Designing a Minibinder for a Paenibacillus Ankyrin Repeat Protein

The target is an ankyrin repeat domain-containing protein from Paenibacillus, possibly just one domain of it: MCWGWTALHQAVDLSIDGTLQTGGSPGEEPVDILEYLLDRGADVHITDSKGSSPIDVAMSYKSEKIVQFLQEYRPVQPD

The starting design is a 92-residue helical minibinder: NIIKELIKIVEKNIKEAKDNKELRDDYEELKDLLEELENASSGSKIRRIILKVIQIVIKILRKIEKKYKKYKSIPESEYDIFYIIEILLAAQ

The two are predicted to dock like this:
């Protein structure tokens, strides 16, 4: 609903900002919401109206954890 | 009120999960978080609660998926709580 943000954009923002707003430290950002969306086919490359991808949102917060997670994500294979 | 509608979905799932204590406990935690969200007035508190709600929904969905891996199908009731994630993300 915001500037062409996908659910993944919003989840990145929530994970980082929700952690910081409650006094959490860098590296404490949860990745489980991101992993869930990515496992269900969320596209890490889709950009908003400003050309920002979900990775770019994480970079703007300077969240090395989330940037690395999104860059290194590999789909989990069902066993 | 959208949060009250979500609580009703969770209450239905608590009733249907009464034979599975672990899952029922998770649904009751989800209900408690949604009630806390309904009463929250601070923007930072609201975002923290939303994050916790989504985390518990994902925990529930993963338990359901693991349980039904053997049976090749997942009951329709799981669609109800799946939408909580997308509704709350969109409402921010």
């Amino acid at each position: 609903m915001c500037w062409g943000w996908t659910a993944l954009h919003q989840a990145v923002d929530l994970s980082i900002d929700g952690t910081l707003q409650t006094g959490g430290s860098p590296g404490e950002e949860p990745v489980d919401i991101l992993e869930y969306l990515l496992d269900r086919g969320a596209d890490v490359h889709i950009t908003d109206s400003k050309g920002s991808s979900p990775i770019d949102v994480a970079m703007s917060y300077k969240s090395e954890k989330i940037v690395q997670f999104l860059q290194e994500y590999r789909p989990v294979q069902p066993d | 009120n959208i949060i009250k509608e979500l609580i009703k979905i969770v209450e239905k799932n608590i009733k249907e999960a009464k034979d599975n204590k672990e899952l029922r406990d998770d649904y009751e935690e989800l209900k408690d978080l949604l009630e806390e969200l309904e009463n929250a007035s601070s923007g930072s508190k609201i975002r923290r609660i939303i994050l916790k709600v989504i985390q518990i929904v994902i925990k529930i969905l993963r338990k359901i998926e693991k349980k039904y891996k053997k049976y090749k199908s997942i009951p329709e009731s799981e669609y109800d709580i799946f939408y909580i994630i997308e509704i709350l993300l969109a409402a921010q």

Its third helix lies across the target's L14, P30, I33 and Y36, with an arginine reaching acidic residues at either end, while its fourth helix adds contacts alongside. All structures and binding outcomes here come from computation, not measurement. Substitutions are always in the binder, and each mutant is built on and compared with the template, the best design so far.

1. Binder R47 forms salt bridges with target D13 and D17, and I58 packs against target I33 and Y36. Is R47K+I58N a predicted gain, loss or wash? A large loss. No reliable binding pose emerges. Lysine keeps the charge, but asparagine brings a polar group to a hydrophobic patch; either could be responsible.

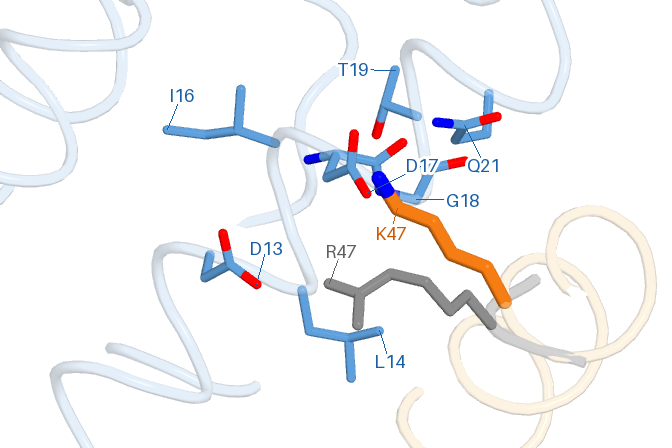
R47K near target D13, L14 and D17, with old side chains gray, new ones orange and target residues blue. Only one of the repeated predictions is pictured each time, with dashes for its possible hydrogen bonds; the text goes by what most predictions agree on, which may be fewer bonds.

2. Binder I85 only grazes target Y36, which I58 also contacts. Relative to the template, is I58M+I85T modelled as tighter or looser? Much looser. The complex has no convincing arrangement. Flexible methionine may fit less neatly than branched isoleucine, though threonine also removes hydrophobic surface.

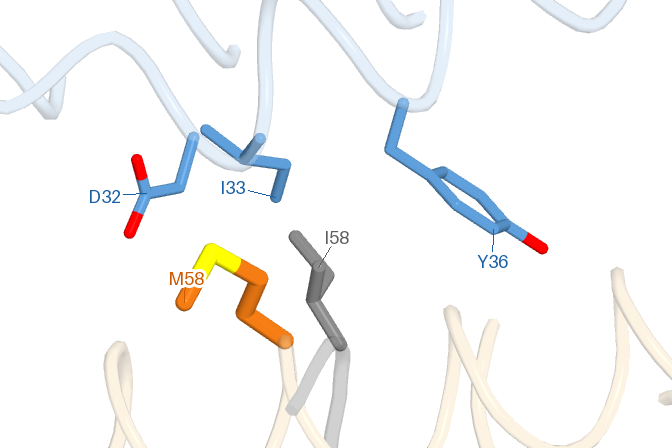
I58M beside target D32, I33 and Y36.

3. Binder L51 rests on target L14 and P30, and Q55 on target D32. What is the computed consequence of L51V+Q55K? Reduced binding. The pose becomes uncertain. Lysine ought to suit an aspartate, so the shorter valine is the more natural suspect.

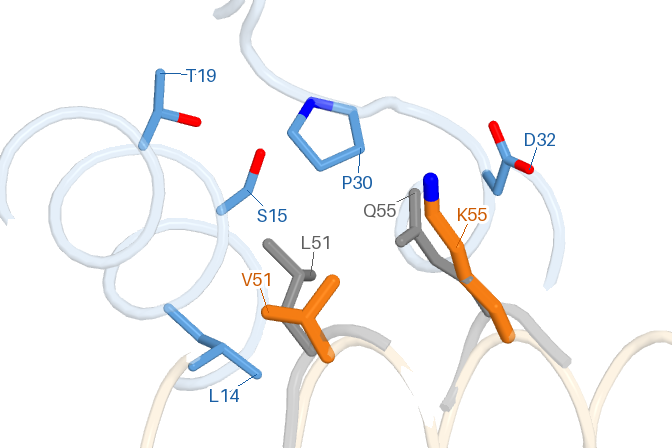
L51V+Q55K near target L14, P30 and D32.

4. Besides R47's salt bridges, binder R62 pairs with target E35 and D39, I85 skims target Y36, and L89 meets target A7, Q10 and I33. How does R47K+R62K+I85R+L89T affect predicted recognition? It suffers badly. No dependable pose remains. Both salt-bridging arginines and two hydrophobic side chains go at once, so the blame cannot be divided.

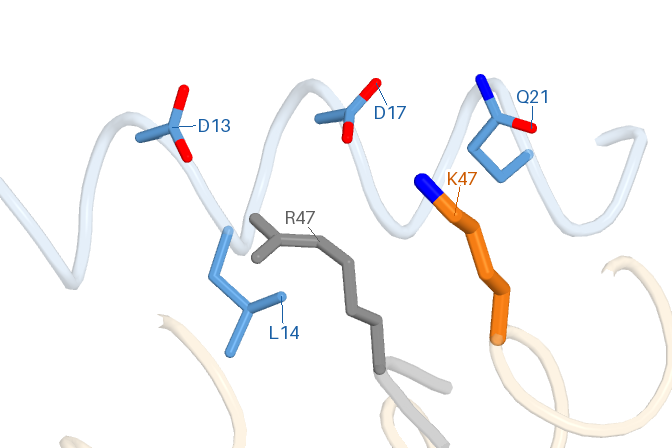
R47K with target D13, L14, D17 and Q21.

5. Return to binder L51, on target L14 and P30, and Q55, on target D32. Does L51F+Q55R cost anything in predicted binding? No, it gains, and this mutant becomes the template. F51 keeps leucine's contacts and adds target G18, T19 and I33, while R55 forms a salt bridge with D32 and lies against P30 and I33. The ring probably fills the space beside the tiny glycine, and arginine supplies a complementary charge; the pair shares the credit.

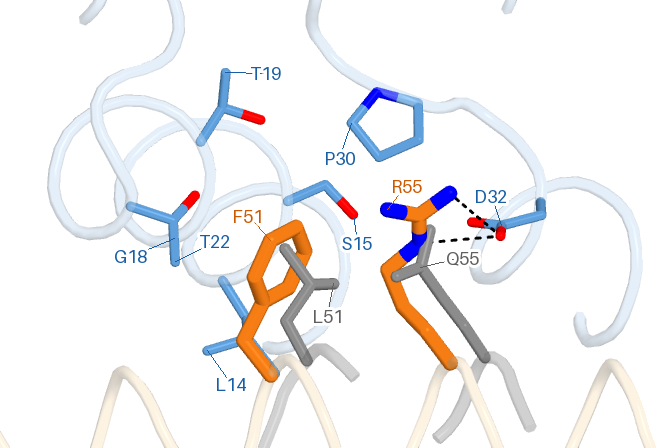
L51F+Q55R among target L14, G18, T19, P30 and D32.

6. Binder F51 now covers that patch around target L14, and F82 leans on target Y36. What would you anticipate from F51Q+F82V? A steep predicted decline. The binder finds no convincing pose, plausibly because two aromatic rings give way to a polar side chain and a small one.

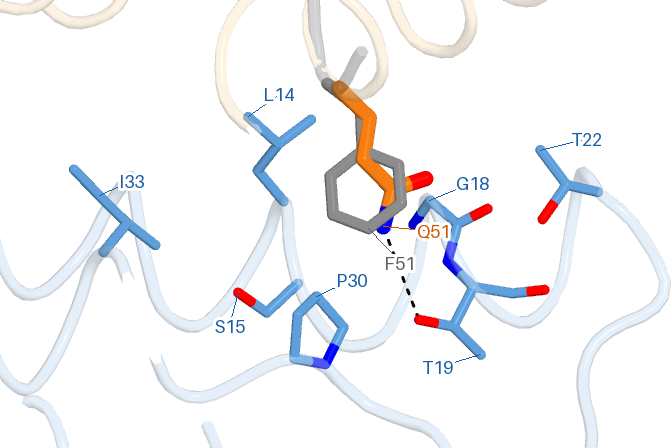
F51Q facing target L14, G18, T19 and P30.

7. Around F51's patch, binder R48 touches target Q21 and T22, I54 touches I33, and I85 touches Y36. Is R48N+F51I+I54E+I85V a computed gain, loss or wash? A heavy loss. Its placement is unreliable. Glutamate beside the target's hydrophobic I33 looks unfavorable, but the other substitutions all shrink contacting side chains too.

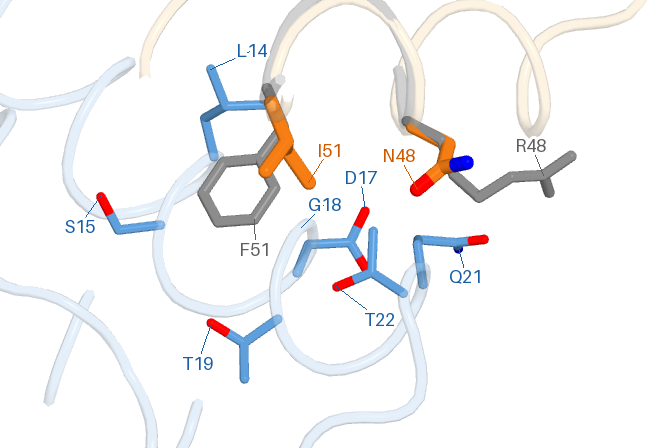
F51I and R48N near target L14, G18, Q21 and T22.

8. Binder L89 sits against target A7 and Q10, and F51 spans target L14 to I33. Is F51M+L89S predicted to be tighter or looser? Far looser. No trustworthy pose is found. Methionine lacks the ring's flat face and serine offers little to pack with, so both sites may weaken.

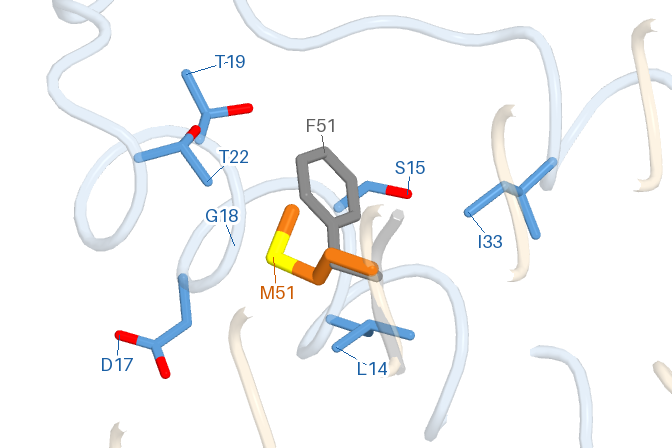
F51M near target L14, G18, T19 and I33.

9. Binder I54 contacts target I33, and L89 target A7 and Q10. What does I54A+L89R mean for modelled binding? It is reduced. A54 only brushes target L14 and I33, and R89 only brushes W5, Q10 and D13. Binder R47 also loses its salt bridge to D13. Thinner hydrophobic packing probably outweighs the new contacts that binder F82 makes with target A7 and L37.

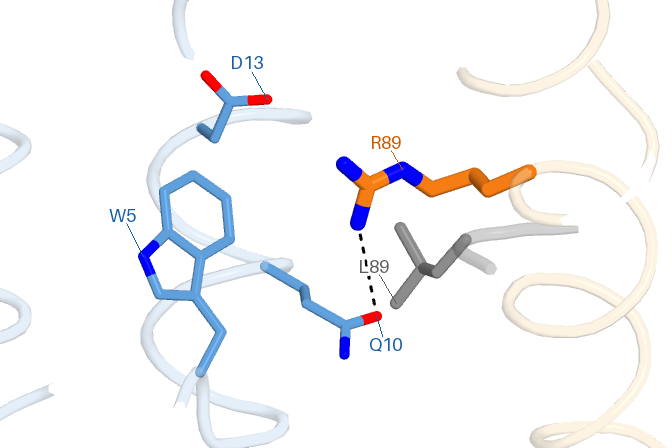
L89R near target W5, Q10 and D13.

10. Next to L89, binder A90 lightly touches target Q10. How well is L89F+A90D expected to recognise the target? Less well than the template. F89 meets target Q10 and A11, D90 makes no lasting contact, and target Y36 loses its contacts with binder E65, Y79 and F82. The larger ring may shift the fourth helix.

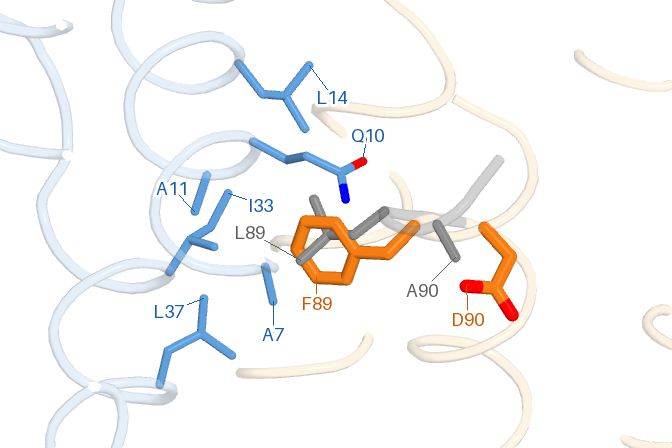
L89F+A90D near target A7, Q10 and A11.

11. Binder I50 skims target L14, close to where R47 pairs with D13 and D17. Does R47K+I50G cost any predicted binding? Yes, a great deal. The pose is left unresolved. Glycine may destabilise the helix, and lysine may bridge two aspartates less well than arginine; every R47K mutant so far fares poorly, though none isolates it.

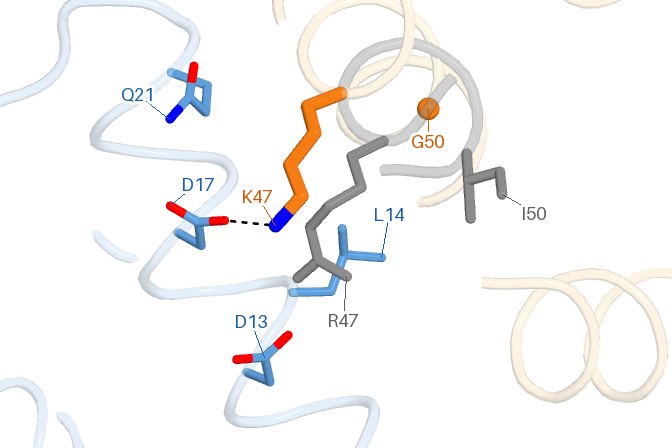
R47K+I50G near target D13, L14 and D17.

12. Binder I50 and K52 graze target L14 and T22 respectively, while I54 rests on I33 and L61 on Y36. What would you expect of I50K+K52I+I54V+L61A? A predicted improvement, and all four enter the template. K50 now packs against target L14, V54 reaches both L14 and I33, A61 retains Y36, and I52 has no steady contact. Smaller side chains at 54 and 61 may let the helix settle closer, although no substitution is tested alone.

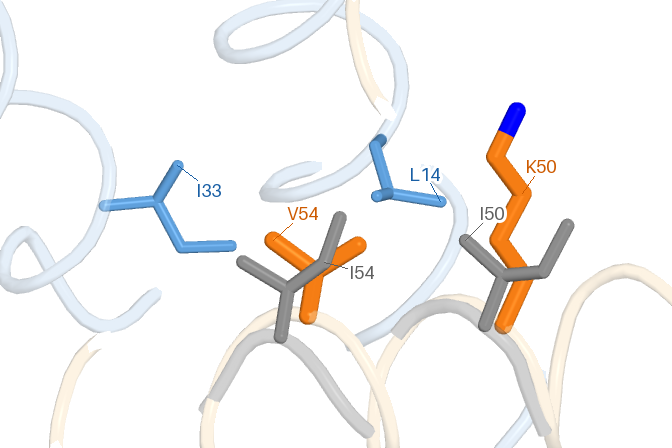
I54V and I50K beside target L14 and I33.

13. Binder V54 lies on target L14 and I33, R55 pairs with D32, E65 bonds to Y36 and R40, and A91 brushes C2 and Q10. Is V54I+R55H+E65R+A91R a modelled gain, loss or wash? A large loss. I54 keeps valine's partners and R91 makes no steady contact. H55 offers target D32 only a hydrogen bond, and R65 puts positive charge beside target R40. Lost salt bridges and repulsion are the likely causes.

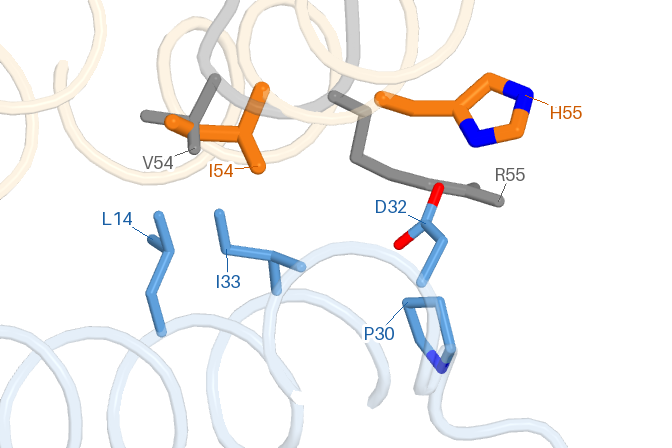
R55H and V54I near target L14, P30, D32 and I33.

14. Binder K50, F51 and V54 converge on target L14, while L89 now meets target A7 and L37. Is K50I+F51L+V54I+L89M computed to bind more tightly or more loosely? Much more loosely. L51 misses target S15, T19 and I33, both isoleucines fall away from L14, and M89 trades L37 for A11. Poorer coverage of the central patch probably matters.

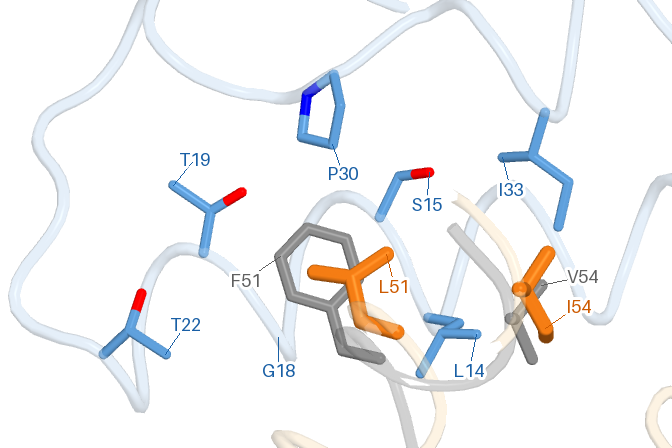
F51L and V54I near target L14, S15, T19 and I33.

15. Binder F51 covers the target's L14 patch, R55 pairs with D32, A91 grazes C2 and Q10, and K69 has no steady partner. What is the predicted consequence of F51E+R55K+K69R+A91L? Greatly reduced binding. No credible pose appears. Placing glutamate on a largely nonpolar patch of an acidic target seems the likeliest problem.

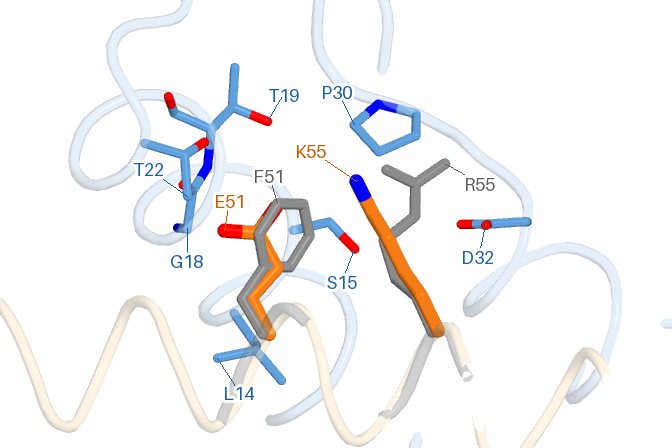
F51E+R55K near target L14, P30 and D32.

16. Binder I58 sits between target I33 and Y36, with A91 at the rim by C2 and Q10. How does I58V+A91P affect modelled recognition? It improves, giving a new template. V58 keeps both partners, and P91 merely skims target W5 and Q10. The contacts do not explain the gain, though valine may fit more easily or proline may stiffen the tail.

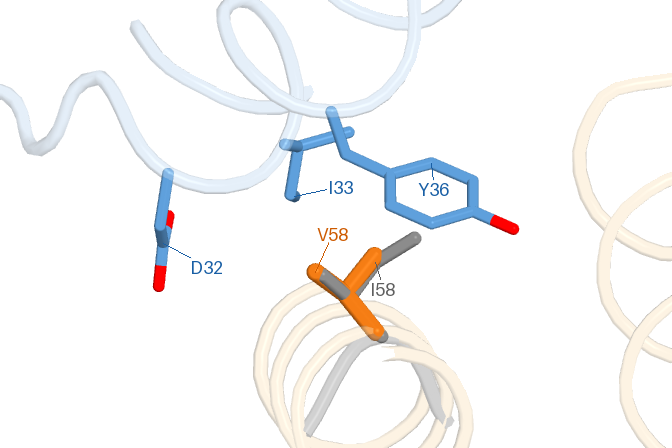
I58V beside target D32, I33 and Y36.

17. Binder V54 packs against target L14 and I33, and V58 against I33 and Y36. Does V54F+V58W cost anything in expected binding? Yes, a lot. Both rings keep those partners and W58 adds a hydrogen bond to target D32, yet binder F51 loses target S15 and I33, and R47 loses L14. The bulk probably props the helix away from the surface.

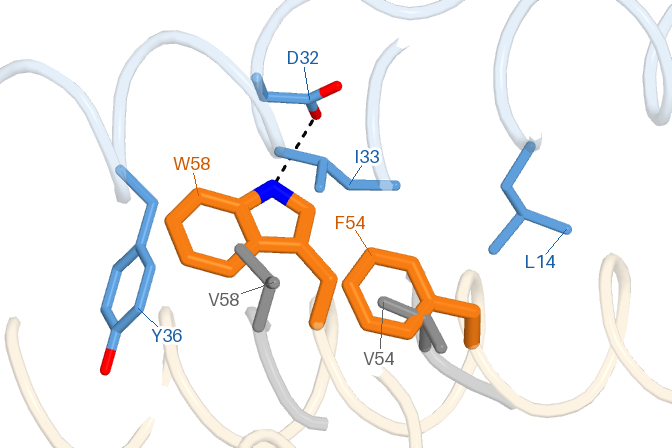
V58W and V54F near target L14, D32, I33 and Y36.

The best design is mutant 16, which carries I50K+L51F+K52I+I54V+Q55R+I58V+L61A+A91P. It has a confidently modelled interface and is predicted to bind far better than the start: NIIKELIKIVEKNIKEAKDNKELRDDYEELKDLLEELENASSGSKIRRIKFIVVRIVVKIARKIEKKYKKYKSIPESEYDIFYIIEILLAPQ

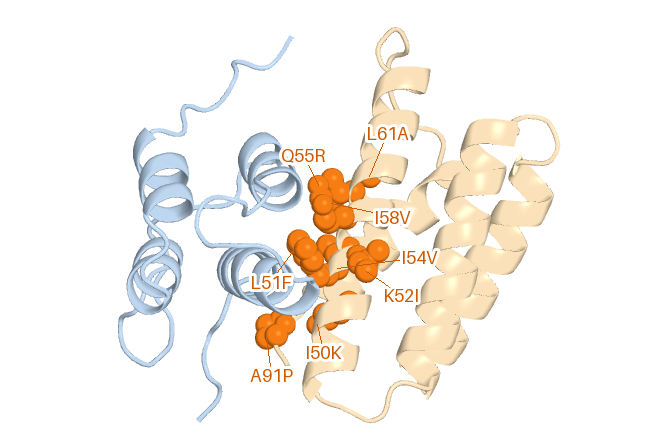
The final complex, target pale blue and binder pale orange, with side chains that differ from the start as orange spheres.

What does this target want? Because substitutions come in groups, preferences at single positions are inferences. The predictions favor a hydrophobic centre on the binder's third helix: phenylalanine at 51 over target L14, G18 and P30, compact valines at 54 and 58 along target I33 and Y36, and alanine sufficing at 61. Leucine at 89 supports this from the fourth helix, against target A7 and L37.

Around that centre, they favor complementary charges: binder R47 for target D13 and D17, R55 for D32, R62 for D39, and E65 for R40. They disfavor polar or smaller side chains at 51, polar groups or large rings at 54 and 58, replacing the leucine at 89, giving up the salt-bridging arginines, and positive charge facing target R40.